# A minibinder against the bacterial ferric uptake regulation protein

The starting design was a helical minibinder of 63 residues, directed at the ferric uptake regulation protein of bacteria.

The binder began as: SVKPASPRRAFSRLFFRYSQLVQRGGSRADYRALLREVERAARRFGPRPFENLIRHVERRLAQ

The target sequence was: MSLPAVEVSQTPESKFREYLASRKTPQRFTDQKRVLVEHIFAQHEHFDAEQLIENLKAAKKRVSRATVYRTLSSLVDAGLLRRIELGSRTVFDHDYGYPAHDHLVCEQCGSMTEFQSEELEALLEKVSAQNQFRAESHTLVVRGVCSACNAARAARHRPVM

The two are predicted to dock like this:
Amino acid sequence: MSLPAVEVSQTPESKFREYLASRKTPQRFTDQKRVLVEHIFAQHEHFDAEQLIENLKAAKKRVSRATVYRTLSSLVDAGLLRRIELGSRTVFDHDYGYPAHDHLVCEQCGSMTEFQSEELEALLEKVSAQNQFRAESHTLVVRGVCSACNAARAARHRPVM
Amino acid sequence: SVKPASPRRAFSRLFFRYSQLVQRGGSRADYRALLREVERAARRFGPRPFENLIRHVERRLAQ
Repeated sequence: MSLPAVEVSQTPESKFREYLASRKTPQRFTDQKRVLVEHIFAQHEHFDAEQLIENLKAAKKRVSRATVYRTLSSLVDAGLLRRIELGSRTVFDHDYGYPAHDHLVCEQCGSMTEFQSEELEALLEKVSAQNQFRAESHTLVVRGVCSACNAARAARHRPVM
Repeated sequence: SVKPASPRRAFSRLFFRYSQLVQRGGSRADYRALLREVERAARRFGPRPFENLIRHVERRLAQ
């Protein structure tokens, strides 16, 4: 049985506006932030900040690099975006409204495979209970080599006649 | 070559469409078309990732 989908009552823009208004120093929902939210939530793959900057440039949108990084950080804090650390790279996943999941990451090609495991959730719940710990979330990234890269590596080690 | 479909990618596309309809306005026909596509994705990939989105689109149609 898969985990239930996260309840969403708001669009990403609406939720982000609410977040910005609720900060200790309230922030405006500027036109640059609106452009970013639209571009980010139009991405259907994991992305990094440099890729987003390139996509914005290609779309002829004028958003500074500093604004991109600050807005990504704010979206993470608002619960709209998840930051995933891949060694020296940081990528972002927008999973707002989608069931919780974890990742297998290929260290050779950067491909990411999403997975969800009831057995993993049960194990984490058991460990938390054994330590009288109230778990609120988890992040699991399994690093390795994907099937495609494994196959390519095997092919390179075979003589070609 | 064409990238394989996945439930997360399908959800992401459909939720983005929903968000655009809410933010910019959408007709009843727009929401019906969206509902058909979300229901198709739910049949293909299983209903759980899509059930909240289905509920929200249905609520828009009931208004």

Every structure here was a computed prediction, and every outcome came from assessing its interface, with nothing measured.

Binder helix 1 supplied most of the contacts. Its Arg8, Arg9 and Arg24 paired with acidic target residues, while its Phe11, Phe15 and Phe16 laid their rings against the surface. Helix 3 ran beside the target's N-terminal loop. Each variant was built on the running best, initially this design.

## Helix 1 and its neighbors

The first variant combined F11G and Q23H. Binder Phe11 had rested on target Gly97 and Tyr98, while Gln23 had hydrogen-bonded to target Thr11 and touched Glu13. The pair was predicted to bind far more weakly. No reliable pose emerged, plausibly because glycine removed a ring and loosened the helix, though neither mutation was tested alone.

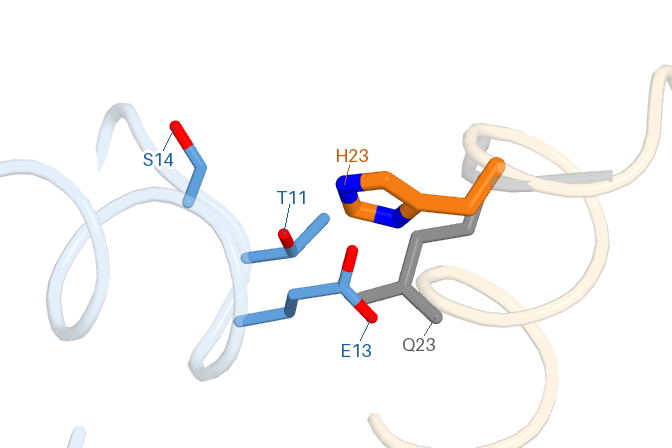
Q23H is laid onto the earlier pose near target Thr11, Glu13 and Ser14, with the old side chain gray, the new one orange and target residues blue. In every panel, a dashed line is a polar contact in that particular model; the text counts only contacts that most of the models share.

P7L replaced a binder proline that only grazed target Tyr98. It came out far ahead in the prediction and became the running best. The leucine merely brushed target Leu3, Pro99 and Gln116, but contacts rearranged elsewhere: binder Phe11 traded target Tyr98 for Pro99, and binder Arg48 reached target Ala5. Proline constrains the backbone, so replacing it may have let helix 1 settle better.

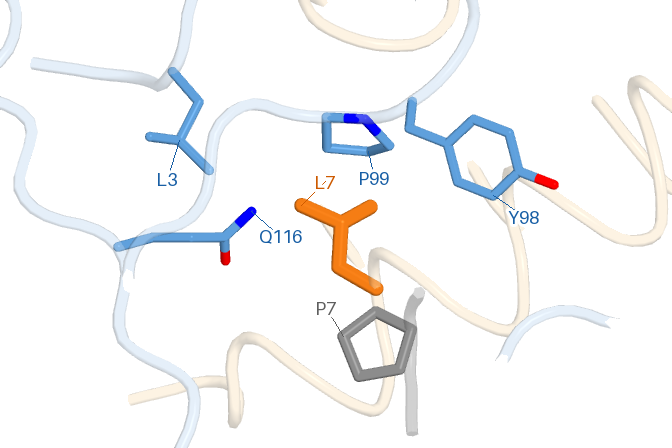
P7L is shown with target Leu3, Tyr98, Pro99 and Gln116.

F11R and F16H changed two binder rings, the first lying on target Val6, Val8 and Pro99, the second on target Phe41 and Ala42. The calculation strongly disfavored this variant. Its placement was uncertain, probably because charged or polar side chains suited these greasy patches poorly.

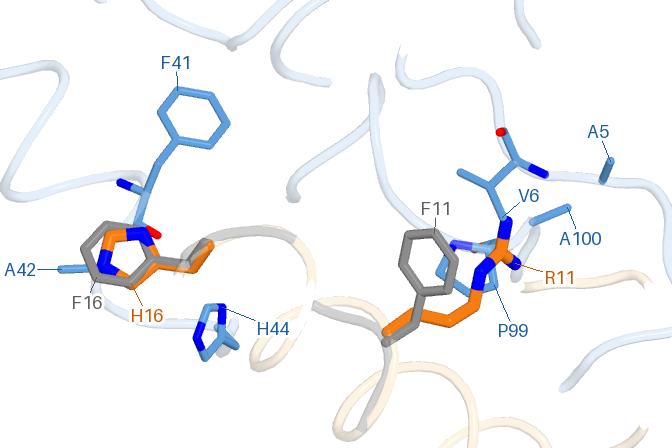
F11R and F16H are laid onto the earlier pose near target Val6, Phe41, Ala42 and Pro99.

Next came R8H with N52F. Binder Arg8 had formed salt bridges with target Glu45 and Glu114 and a hydrogen bond to the His44 backbone, and binder Asn52 had bonded to the backbone of target Val6. This was expected to be a much weaker binder, and it found no dependable pose. Histidine lacks arginine's reach and steady charge, and a phenyl ring cannot replace an amide's hydrogen bond, so either could have been responsible.

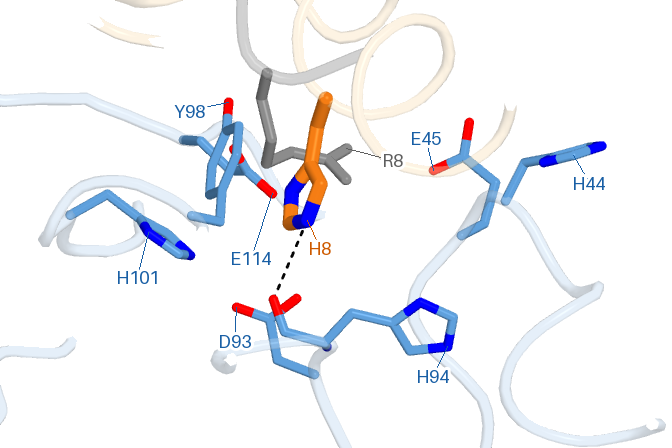
R8H is shown among target His44, Glu45, Asp93 and Glu114.

V22L and R24N altered the far end of helix 1, where the valine had touched target Thr11 and the arginine had paired with target Glu38. The predicted effect was strongly negative. The binder could not be placed with confidence, perhaps through the loss of that charge pair, although the larger leucine may have contributed.

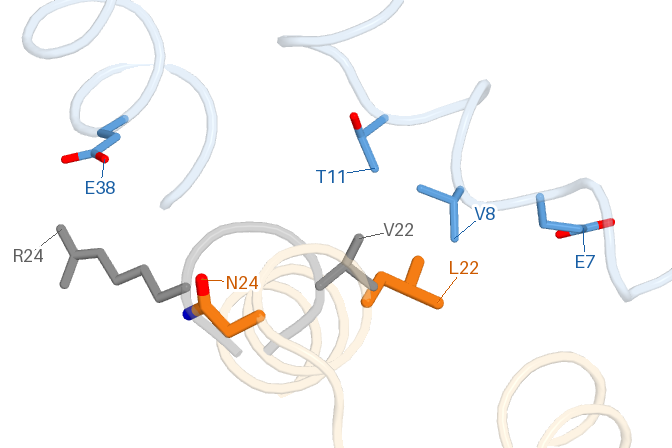
V22L and R24N appear with target Glu7, Val8, Thr11 and Glu38.

## Along the target's N-terminal loop

F15Y came with P49F. Binder Phe15 had nestled among target Val8, Pro12, Tyr96 and Gly97, and binder Pro49 had shared a backbone hydrogen bond with target Val6. The variant fell far behind in the prediction, without a settled pose. The pocket may have had no place for a hydroxyl, or helix 3 may have needed proline's shape.

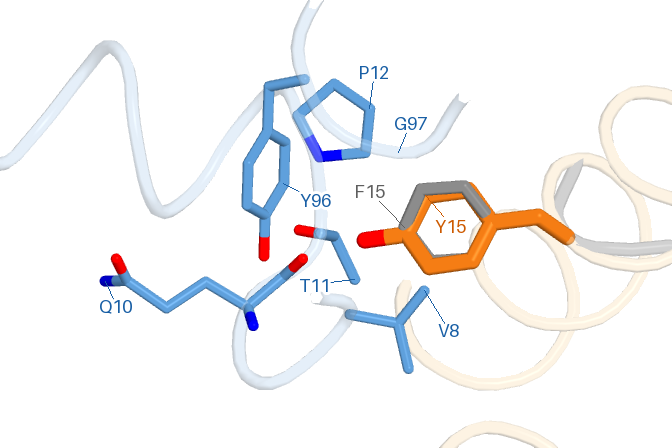
F15Y is laid onto the earlier pose among target Val8, Pro12, Tyr96 and Gly97.

V22I and R48H changed the binder's valine beside target Thr11 and its arginine along target Pro4 and Ala5. Binding was predicted to be much weaker. With no trustworthy pose, the cause stayed open: histidine may have been too short to follow the loop, or isoleucine too bulky.

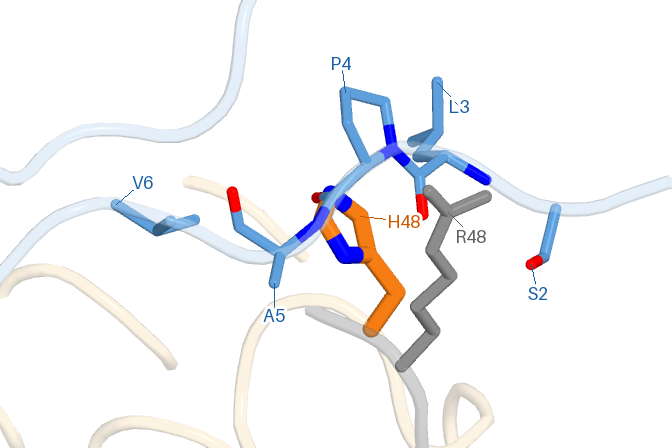
R48H is laid onto the earlier pose beside target Ser2 through Val6.

P4A and F15L replaced a binder loop proline touching target Phe115 and Gln116, and the ring in the pocket by target Pro12 and Tyr96. The calculation heavily disfavored the pair and gave no clear placement. Leucine kept the hydrophobic character but perhaps filled the pocket less well, though the proline's share was unknown.

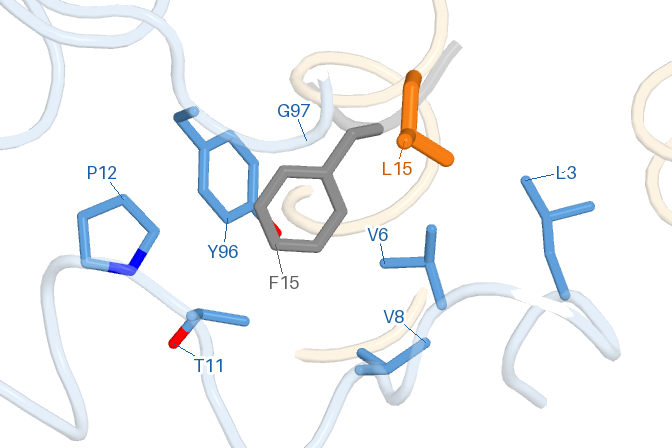
F15L is shown with target Val8, Pro12, Tyr96 and Gly97.

R9A was paired with Y18W. Binder Arg9 had made a salt bridge with target Glu45, whereas binder Tyr18 had no consistent partner. This variant came out behind in the prediction. The alanine met target His44 and the tryptophan met target Gln10 and Thr11, but the pose shifted, and binder Phe11 lost target Val8 and Pro99. The new contacts may have come at the expense of better ones.

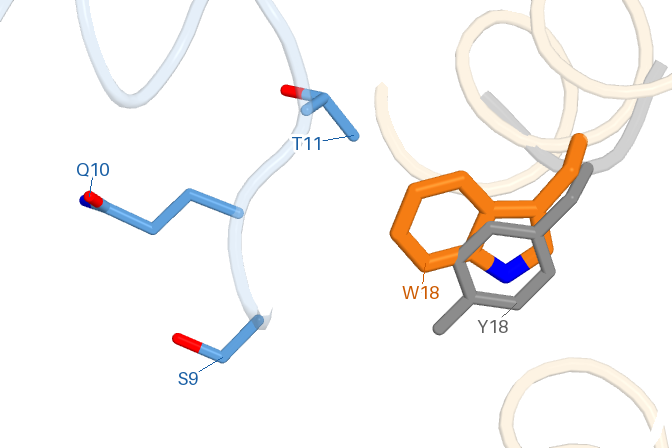
Y18W is shown beside target Ser9, Gln10 and Thr11.

L7A and F15M changed the binder leucine lightly touching target Leu3, Pro99 and Gln116, along with the ring beside target Pro12 and Tyr96. A far weaker binder was expected, and no convincing pose appeared. Flexible methionine may have been a poor substitute for a flat ring, although shortening the leucine could also have mattered.

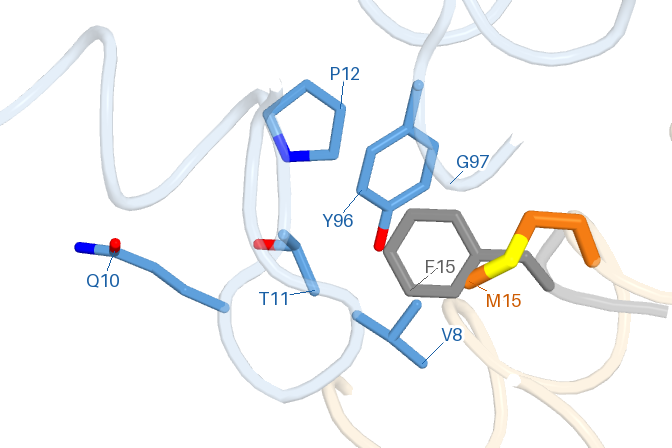
F15M appears among target Val8, Pro12, Tyr96 and Gly97.

## Around target His44 and Val8

R9A was then combined with H56A. The binder's arginine had paired with target Glu45, and its histidine had leaned on target Val8 and Ser9. This variant was predicted to bind more tightly and became the running best, adding both mutations to P7L. Binder Ala9 touched target His44, while Ala56 made no lasting contact. Binder Arg8 regained a salt bridge with target Asp93, and binder Phe16 reached target Glu38. Smaller side chains may have let others seat better, but neither mutation could take the credit alone.

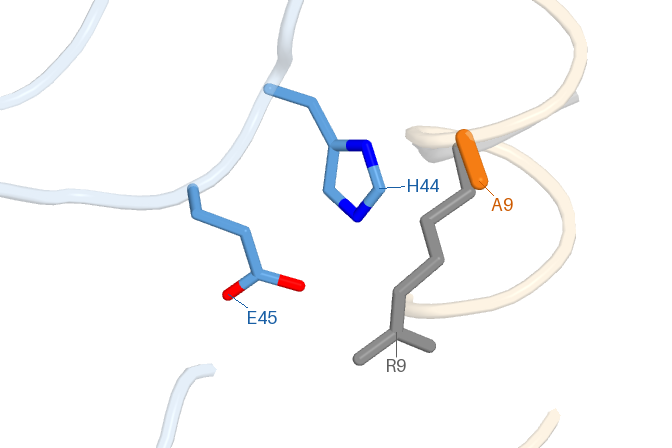
R9A is shown beside target His44 and Glu45.

A9S and F11V altered the binder's alanine on target His44 and its ring on target Val6, Val8 and Pro99. The predicted effect was large and negative, leaving the pose unresolved. Valine was probably too small to span that patch, and both new residues tend to support helices less well.

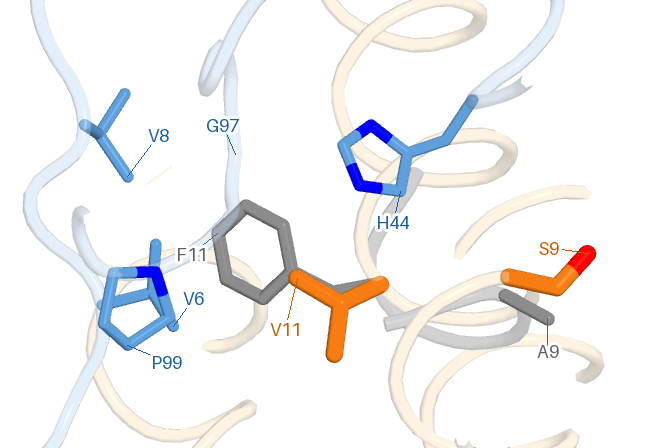
F11V and A9S appear with target Val6, Val8, His44 and Pro99.

S12M replaced a small binder residue resting against target Tyr98. It was disfavored by the calculation. Methionine kept that contact and added target His44 and His94, but binder Ala9, Phe16 and Arg48 lost target His44, Glu38 and Ser2, respectively. The extra bulk seemed to have nudged the binder off its better fit.

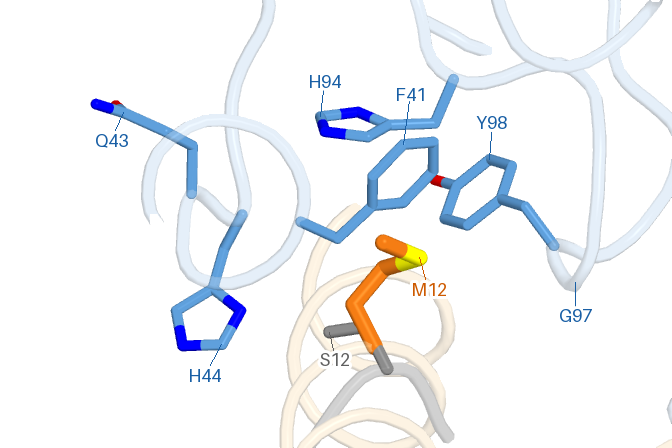
S12M is shown among target Phe41, His44, His94 and Tyr98.

## Helix 3 and the edges of the interface

R48Y changed the binder arginine stretched along target Ser2, Pro4 and Ala5. The variant was predicted to bind much more weakly and had no well-defined pose. As a lone mutation, it suggested that this site needed arginine's flexible length, its charge, or both.

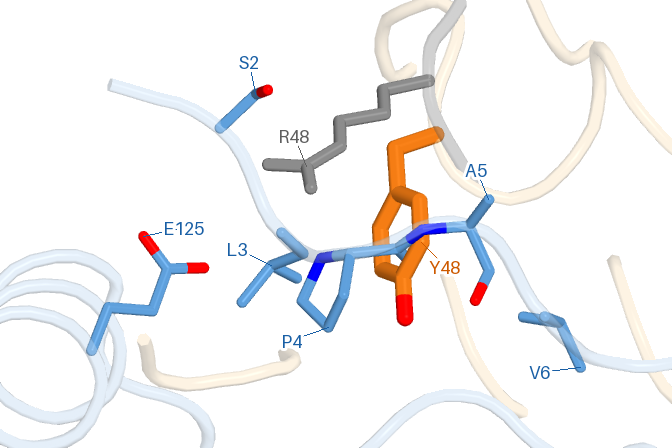
R48Y is laid onto the earlier pose near target Ser2, Pro4, Ala5 and Glu125.

L53G replaced a helix 3 leucine that only skimmed target Val8. It came out far behind in the prediction, with no reliable placement. So slight a contact did not explain the result; glycine may instead have destabilized the helix or the binder's core.

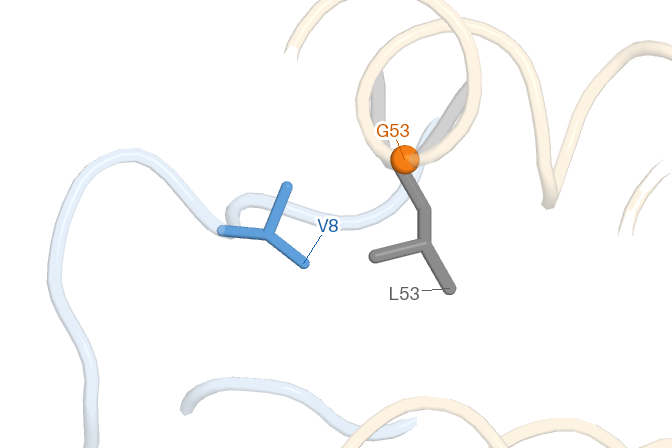
L53G is laid onto the earlier pose beside target Val8.

V2S came with Q23H. Binder Val2 had no regular contact, while Gln23 had hydrogen-bonded to target Thr11 and touched Glu13. The calculation favored the pair, which became the running best. The serine stayed free of the target. The histidine kept glutamine's contacts and also packed against target Thr11, as did binder Tyr18. A snugger fit there was a plausible, though unisolated, cause. The outcome also pointed to F11G as the likelier problem in the first variant.

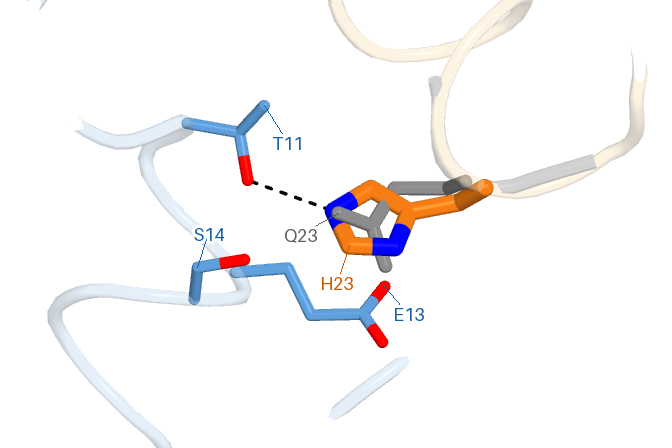
Q23H is shown with target Thr11, Glu13 and Ser14.

## The whole interface

The overall best carried V2S, P7L, R9A, Q23H and H56A, and was predicted to bind far more tightly than the start, with a confidently modelled interface.

Its sequence was: SSKPASLRAAFSRLFFRYSQLVHRGGSRADYRALLREVERAARRFGPRPFENLIRAVERRLAQ

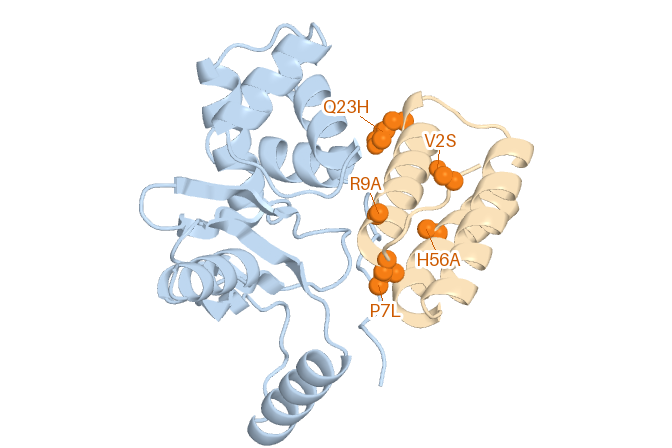
The final complex is shown with the target pale blue, the binder pale orange and the side chains that differ from the start as orange spheres.

What, then, did this target want? The predictions favored phenylalanines at binder positions 11, 15 and 16 on its hydrophobic patches, flanked by arginines at 8 and 24 facing target Asp93, Glu114 and Glu38. On helix 3, they favored Arg48 lying along the target's N-terminal loop and pairing with target Glu125, with binder Pro49 and Asn52 bonding to the backbone of target Val6. Except for Arg48, the evidence for these anchors came from paired mutations.

Around them, the predictions preferred leucine over proline at binder position 7, small residues at 9, 12 and 56, and histidine at 23, with only 7 and 12 tested alone. They argued against glycine within the helices, against replacing the phenylalanines or putting a ring at 48, and against bulk that gained local contacts while disturbing those already in place.